The starting design is a 63-residue minibinder whose two helices lie against a methyltransferase domain-containing protein from Acinetobacter, or possibly a single domain of it. All structures here are computed, and every outcome comes from comparing predicted interfaces, with nothing measured in the lab.

Target: MSQIFAELTQDQPHRPILEFALQYVDSSLPRVVIDCGCGAGNEAAFLLKHDYLVYAFDPSEAAQLACQHRFKNHPKFFFSNHIFEDYSYPSASIIVALFSLFFCAPSQIDHVFAKMKHALPQGGILLIQLLGQDDPWLSKQSQTMKGFNRQQIEQLFIEDYEILLNQETRTEHPNAYGKMKFWNFHTLILKKI

Starting design: MRLDPELRAALAKLLKAEFRVYVASQRSRDDEEGREELRRAYRVFERAYDAFQKAFREWRRRQ

The binder's first helix crosses the target's strands, with binder Leu15 near target Gln167 and Thr187, and binder Phe19 among target Phe99, His173, Trp183 and Phe185. The second helix runs past target Pro16 and Phe20. Each step edits the running best, initially this design.

## Step 1: Arg20Lys

Q: Is the Arg20Lys variant's predicted binding stronger or weaker?

A: Much weaker. Binder Arg20, on the first helix, rests against target His173, while the variant cannot be placed reliably. Lysine keeps the charge, so arginine's longer reach or flat tip may be what counts.

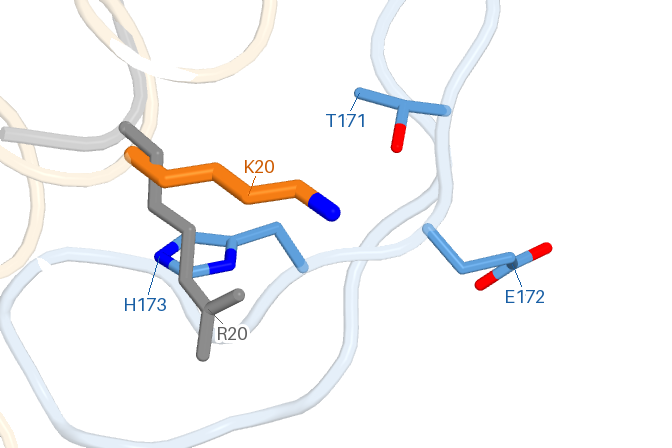
Arg20Lys near target Thr171, Glu172 and His173, with the old side chain gray, the new one orange and target residues blue. Each close-up shows one of several predicted models, with close polar atoms joined by dashes; only those that persist from model to model count as bonds in the text.

## Step 2: Tyr42Trp

Q: True or false: the Tyr42Trp variant and the running best are predicted to bind about equally?

A: False; the variant is predicted to bind worse. On the second helix, tyrosine meets target Thr9 and Gln12, but tryptophan keeps only Gln12. Binder Ser28 also loses a hydrogen bond to target Ala176. The larger ring may fit this polar edge poorly.

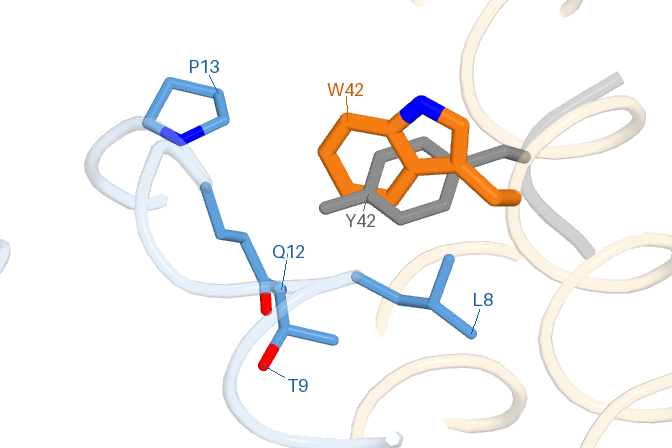
Tyr42Trp beside target Leu8, Thr9, Gln12 and Pro13.

## Step 3: Lys16Gly

Q: Would Lys16Gly tighten or loosen the modelled grip?

A: Loosen it. Lysine lies against target Thr171, whereas glycine only grazes Thr169. Binder Phe19 gains target Phe102, but binder Ser28 loses its hold on target Ala176 and Tyr177. Glycine probably gives up useful surface and makes the first helix less stable.

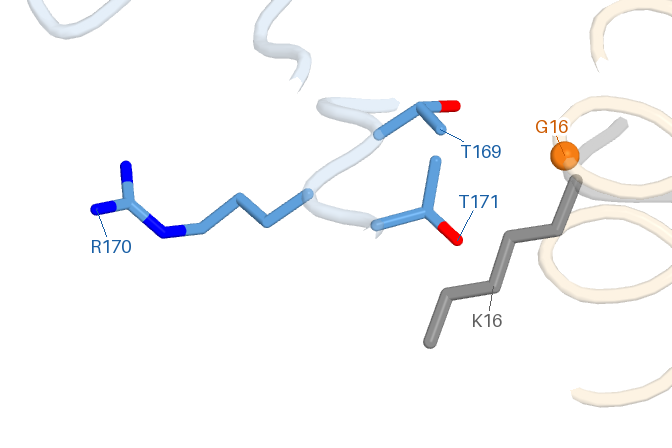
Lys16Gly beside target Thr169, Arg170 and Thr171.

## Step 4: Leu15Arg and Glu18Met

Q: Is predicted binding lower or higher after Leu15Arg and Glu18Met?

A: Far lower. Binder Leu15 nestles against target Ile17, Gln167 and Thr187, and binder Glu18 against target Arg15 and Pro16. The variant has no dependable placement. Burying a charge or removing an acid beside the target's arginine could each hurt, and this step cannot separate them.

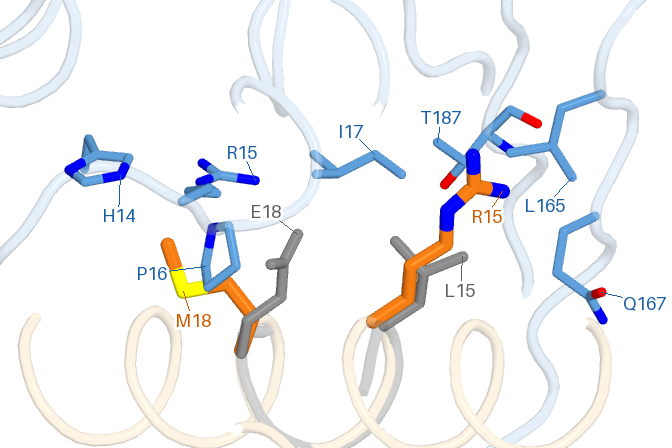
Leu15Arg and Glu18Met laid onto the earlier design's pose, near target Arg15, Pro16, Ile17, Gln167 and Thr187.

## Step 5: Val23Ile

Q: Does Val23Ile make the binder less effective in the prediction?

A: Yes, far less. Valine, late in the first helix, fits against target His173, Asn175 and Trp183. With isoleucine, the model finds no convincing arrangement. The edit adds just one carbon, which suggests there is little spare room.

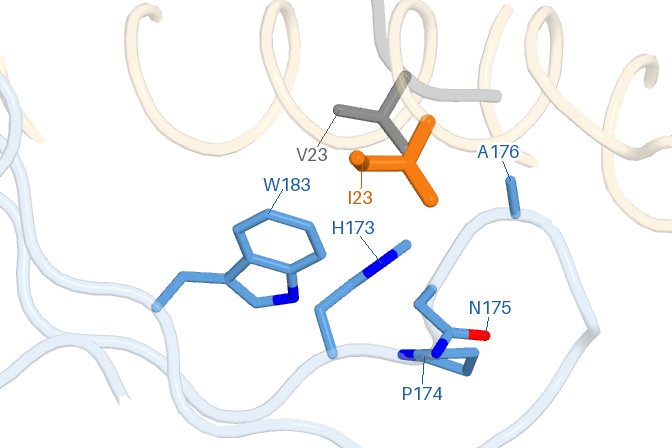
Val23Ile near target His173, Asn175 and Trp183.

## Step 6: Phe19Arg

Q: Stronger or weaker: which describes the Phe19Arg variant's predicted binding?

A: Weaker. Arginine still reaches target Phe99, Trp183 and Phe185, though not His173. Binder Leu15 loses target Ile17, and a few contacts form elsewhere. The likely cost is placing a charge in a greasy, aromatic pocket.

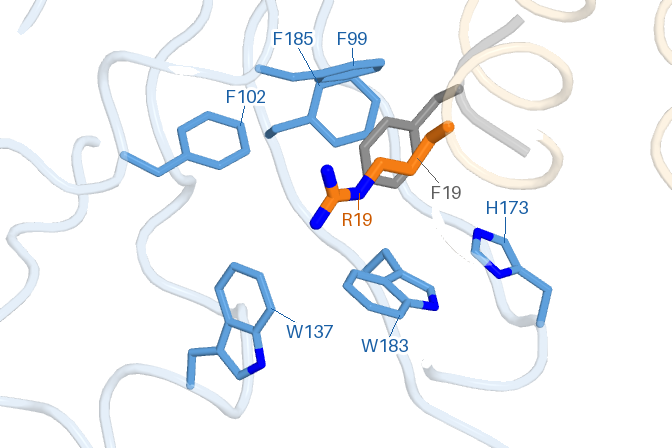
Phe19Arg among target Phe99, His173, Trp183 and Phe185.

## Step 7: Tyr22Gln and Phe56Asp

Q: The variant with Tyr22Gln and Phe56Asp should bind about as well as the running best. True or false?

A: False; it is predicted to bind far worse. Binder Tyr22 covers target Arg15 and Phe99, while binder Phe56 meets target Phe20 and Gln23. The variant's position is too uncertain to read contacts from. Each helix loses an aromatic ring, and either loss could be responsible.

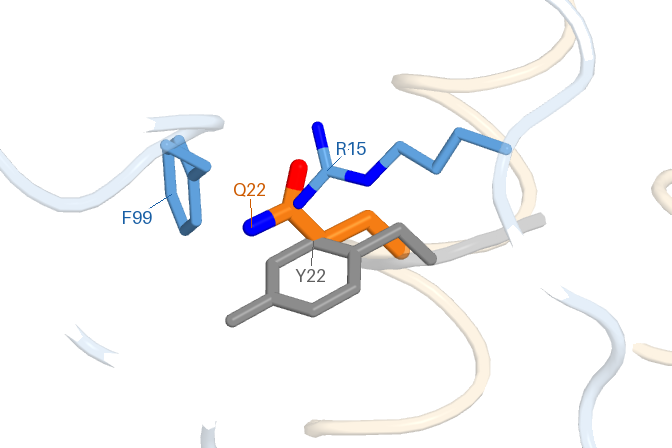
Tyr22Gln near target Arg15 and Phe99, with the variant laid onto the earlier design's pose.

## Step 8: Phe45Tyr

Q: Is Phe45Tyr expected to tighten or loosen the grip?

A: Neither, likely. Phenylalanine, on the second helix, leans on target Pro16, while tyrosine only brushes Pro16 and Gln12. In the binder's loop, Arg27 gains target Ala176 as Ser28 loses Ala176 and Tyr177. So the Ser28 contacts can go without an evident penalty, and may not explain the earlier setbacks.

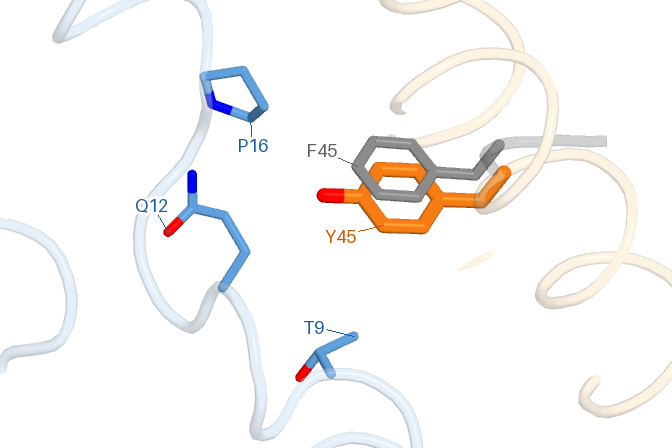
Phe45Tyr near target Thr9, Gln12 and Pro16.

## Step 9: Phe45Met and Phe56His

Q: After Phe45Met and Phe56His, is predicted binding lower or higher?

A: Higher, and this variant becomes the running best. Binder Met45 keeps target Pro16, and binder His56 keeps target Phe20 but leaves Gln23. Binder Met1 gains target Phe20 and a backbone hydrogen bond with target Leu164, and binder Leu11 gains target Gln167.

Meanwhile, binder Lys16 loses target Thr171, binder Val23 loses target Trp183, and binder Ser28 loses its backbone hydrogen bond with target Ala176. A flexible methionine and a smaller ring may let the helices settle differently, but neither edit can be credited alone.

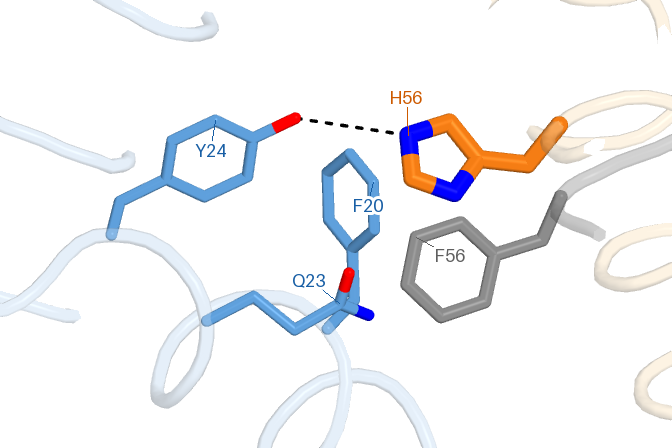
Phe56His beside target Phe20, Gln23 and Tyr24.

## Step 10: Leu3Ile and Arg29Ser

Q: Do Leu3Ile and Arg29Ser make the binder less effective in the model?

A: No; about equally effective, so the running best stands. Both positions lie in loops. Either side chain at binder position 3 only skims target Leu165, and serine retains little of arginine's contact with target Phe5. Binder Arg27 and Asp30 pick up target Phe5 and Ile4, perhaps offsetting the loss of binder Met1's backbone hydrogen bond and binder Tyr49's contact with target Glu19.

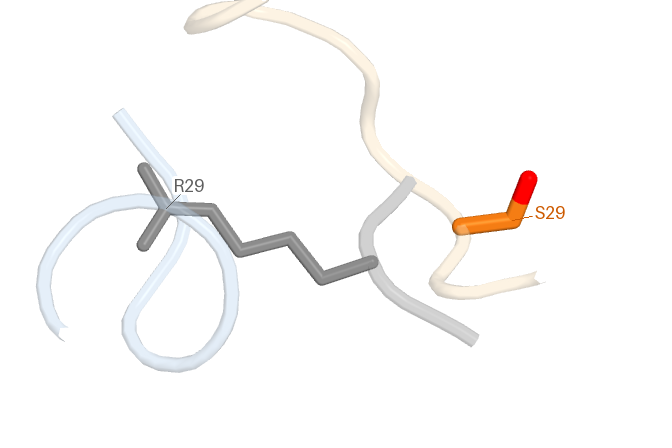
Arg29Ser with the old binder laid onto the new pose and no target residue close enough to draw.

## Step 11: Arg8Asn and Leu38Tyr

Q: With Arg8Asn and Leu38Tyr, is predicted binding stronger or weaker?

A: Neither; about equal. Binder position 8 hardly reaches target Gln167 either way. Binder Leu38 has no consistent partner, and tyrosine there reaches target Gln12, but binder Tyr42 loses that same residue. This looks like one contact traded for another, and the edits are not kept.

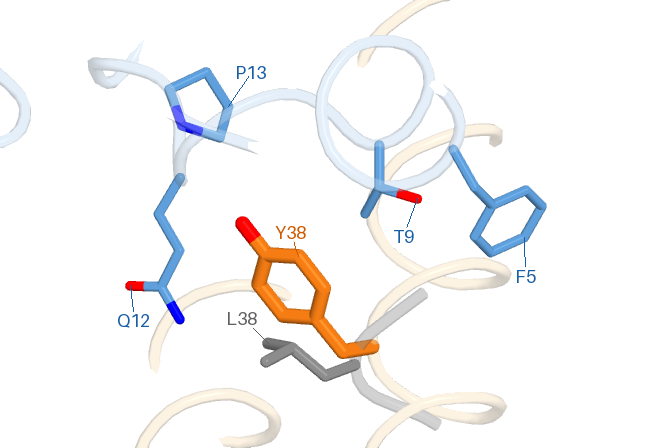
Leu38Tyr near target Phe5, Thr9, Gln12 and Pro13.

## Step 12: Leu15Arg

Q: True or false: Leu15Arg alone leaves predicted binding about the same?

A: False; it is far worse. The binder's arginine keeps leucine's neighbors, target Ile17, Gln167 and Thr187, and even adds a hydrogen bond to Thr187. The contacts alone don't explain the drop. Probably that bond cannot repay the cost of taking a charge out of water. This edit could account for step 4, although the background differs and Glu18Met remains untested alone.

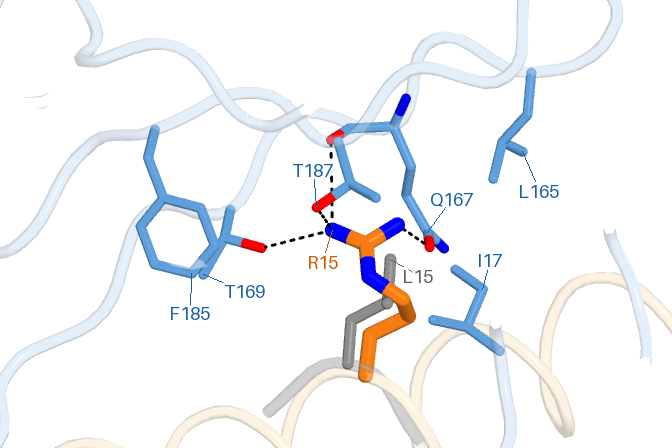
Leu15Arg among target Ile17, Leu165, Gln167 and Thr187.

## Step 13: Phe19Leu

Q: Would Phe19Leu tighten or loosen the predicted grip?

A: Tighten it, and the edit joins the running best. Leucine keeps target Phe99, Trp183 and Phe185 while giving up Thr171 and His173. Binder Lys16 regains target Thr171, and binder Tyr22 and Val23 both come against target Trp183.

A smaller hydrophobic side chain seems to let its neighbors close in. Arginine here also lost His173, so the opposite outcomes probably reflect the pocket's preference for a compact, uncharged occupant.

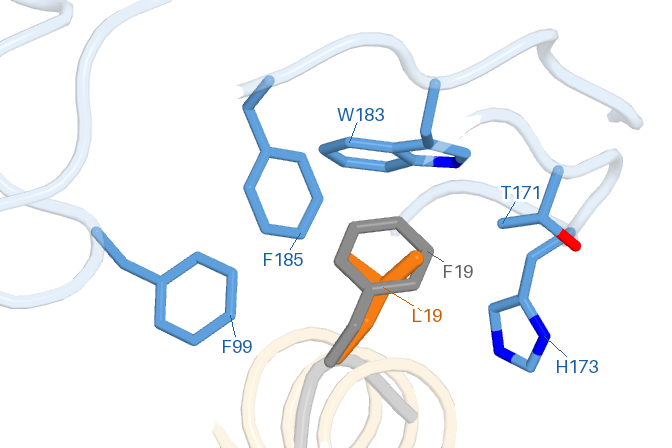
Phe19Leu among target Phe99, Thr171, His173, Trp183 and Phe185.

## Step 14: Tyr22Trp and Arg29Leu

Q: Do Tyr22Trp and Arg29Leu lower or raise predicted binding?

A: Neither; it is essentially the same. Tryptophan keeps tyrosine's partners, target Phe99 and Trp183, and extends to Phe103 and Trp137. Binder Leu29 settles on target Leu8, which arginine only grazed. The added contacts bring no clear benefit, and the running best is unchanged.

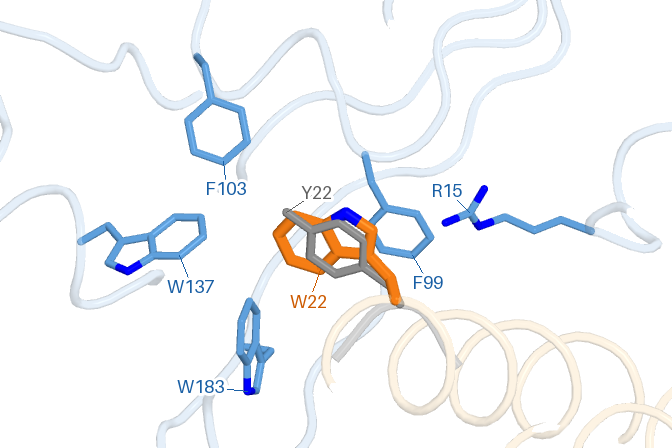
Tyr22Trp near target Phe99, Phe103, Trp137 and Trp183.

## Step 15: Arg8Leu

Q: Is Arg8Leu predicted to make the binder less effective?

A: No; about equally effective, and it is not carried forward. Like arginine and asparagine, leucine at this first-helix position scarcely meets target Gln167, which probably explains the tolerance. Binder Met1's backbone hydrogen bond to target Leu164 disappears again without evident cost.

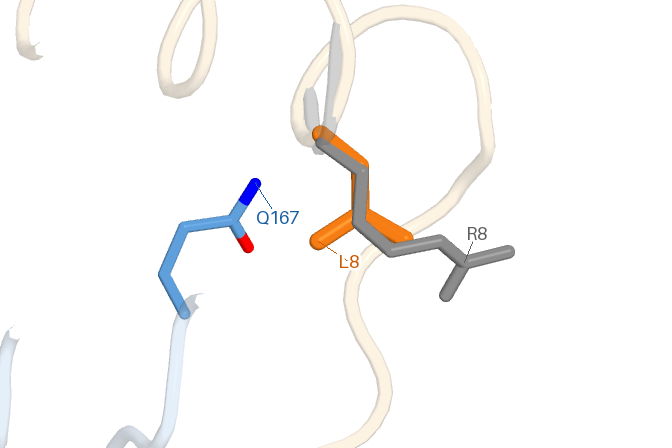
Arg8Leu near target Gln167.

## Step 16: Tyr22Trp and Arg27Met

Q: Pick the word for predicted binding with Tyr22Trp and Arg27Met: stronger or weaker?

A: Neither; about equal, so these edits are left out. Tryptophan again adds target Phe103 and Trp137. Binder Met27 lies against target Ala176, which arginine only brushed, and binder Tyr42 gains a hydrogen bond to target Gln12. Both pairings suggest that the larger ring fits at position 22 without improving on tyrosine.

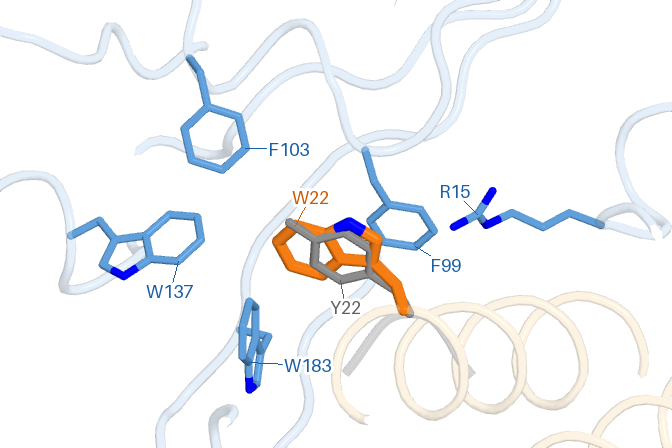
Tyr22Trp beside target Arg15, Phe99, Phe103, Trp137 and Trp183.

## What this target wants

The overall best comes from step 13 and carries Phe19Leu, Phe45Met and Phe56His. Its interface is modelled with confidence, and it is predicted to bind far better than the start.

Final design: MRLDPELRAALAKLLKAELRVYVASQRSRDDEEGREELRRAYRVMERAYDAFQKAHREWRRRQ

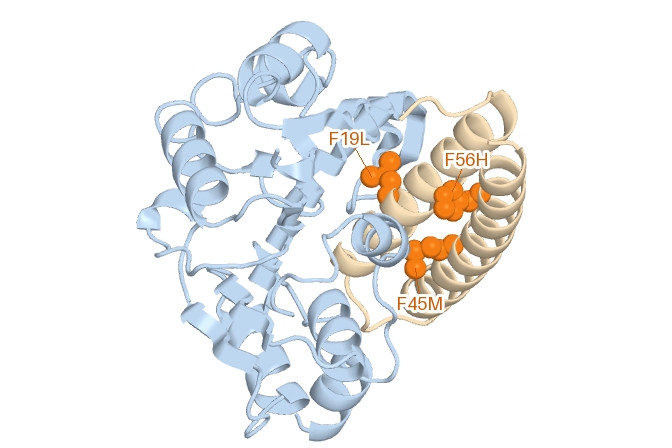
The whole final complex, with the target pale blue, the binder pale orange and the side chains that differ from the start as orange spheres.

On the binder's first helix, the predictions favor compact hydrophobic side chains: Leu15 against target Ile17, Gln167 and Thr187, Leu19 against target Phe99, Trp183 and Phe185, and Val23 against target His173, Asn175 and Trp183. Around these, they favor keeping binder Lys16 by target Thr171, binder Arg20 by target His173, and an aromatic ring at binder position 22.

On the second helix, they favor Tyr42 by target Gln12, and the pairing of Met45 on target Pro16 with His56 on target Phe20. Binder Tyr49 and Phe52 also cover this face but were never varied. Binder positions 3, 8, 27, 29 and 38 appear tolerant, though most were changed only in pairs.

The predictions argue against arginine at binder positions 15 and 19, glycine at 16, and extra bulk at 23 or 42. Even conservative swaps such as Arg20Lys can be costly, and an added contact or hydrogen bond is no guarantee of better predicted binding.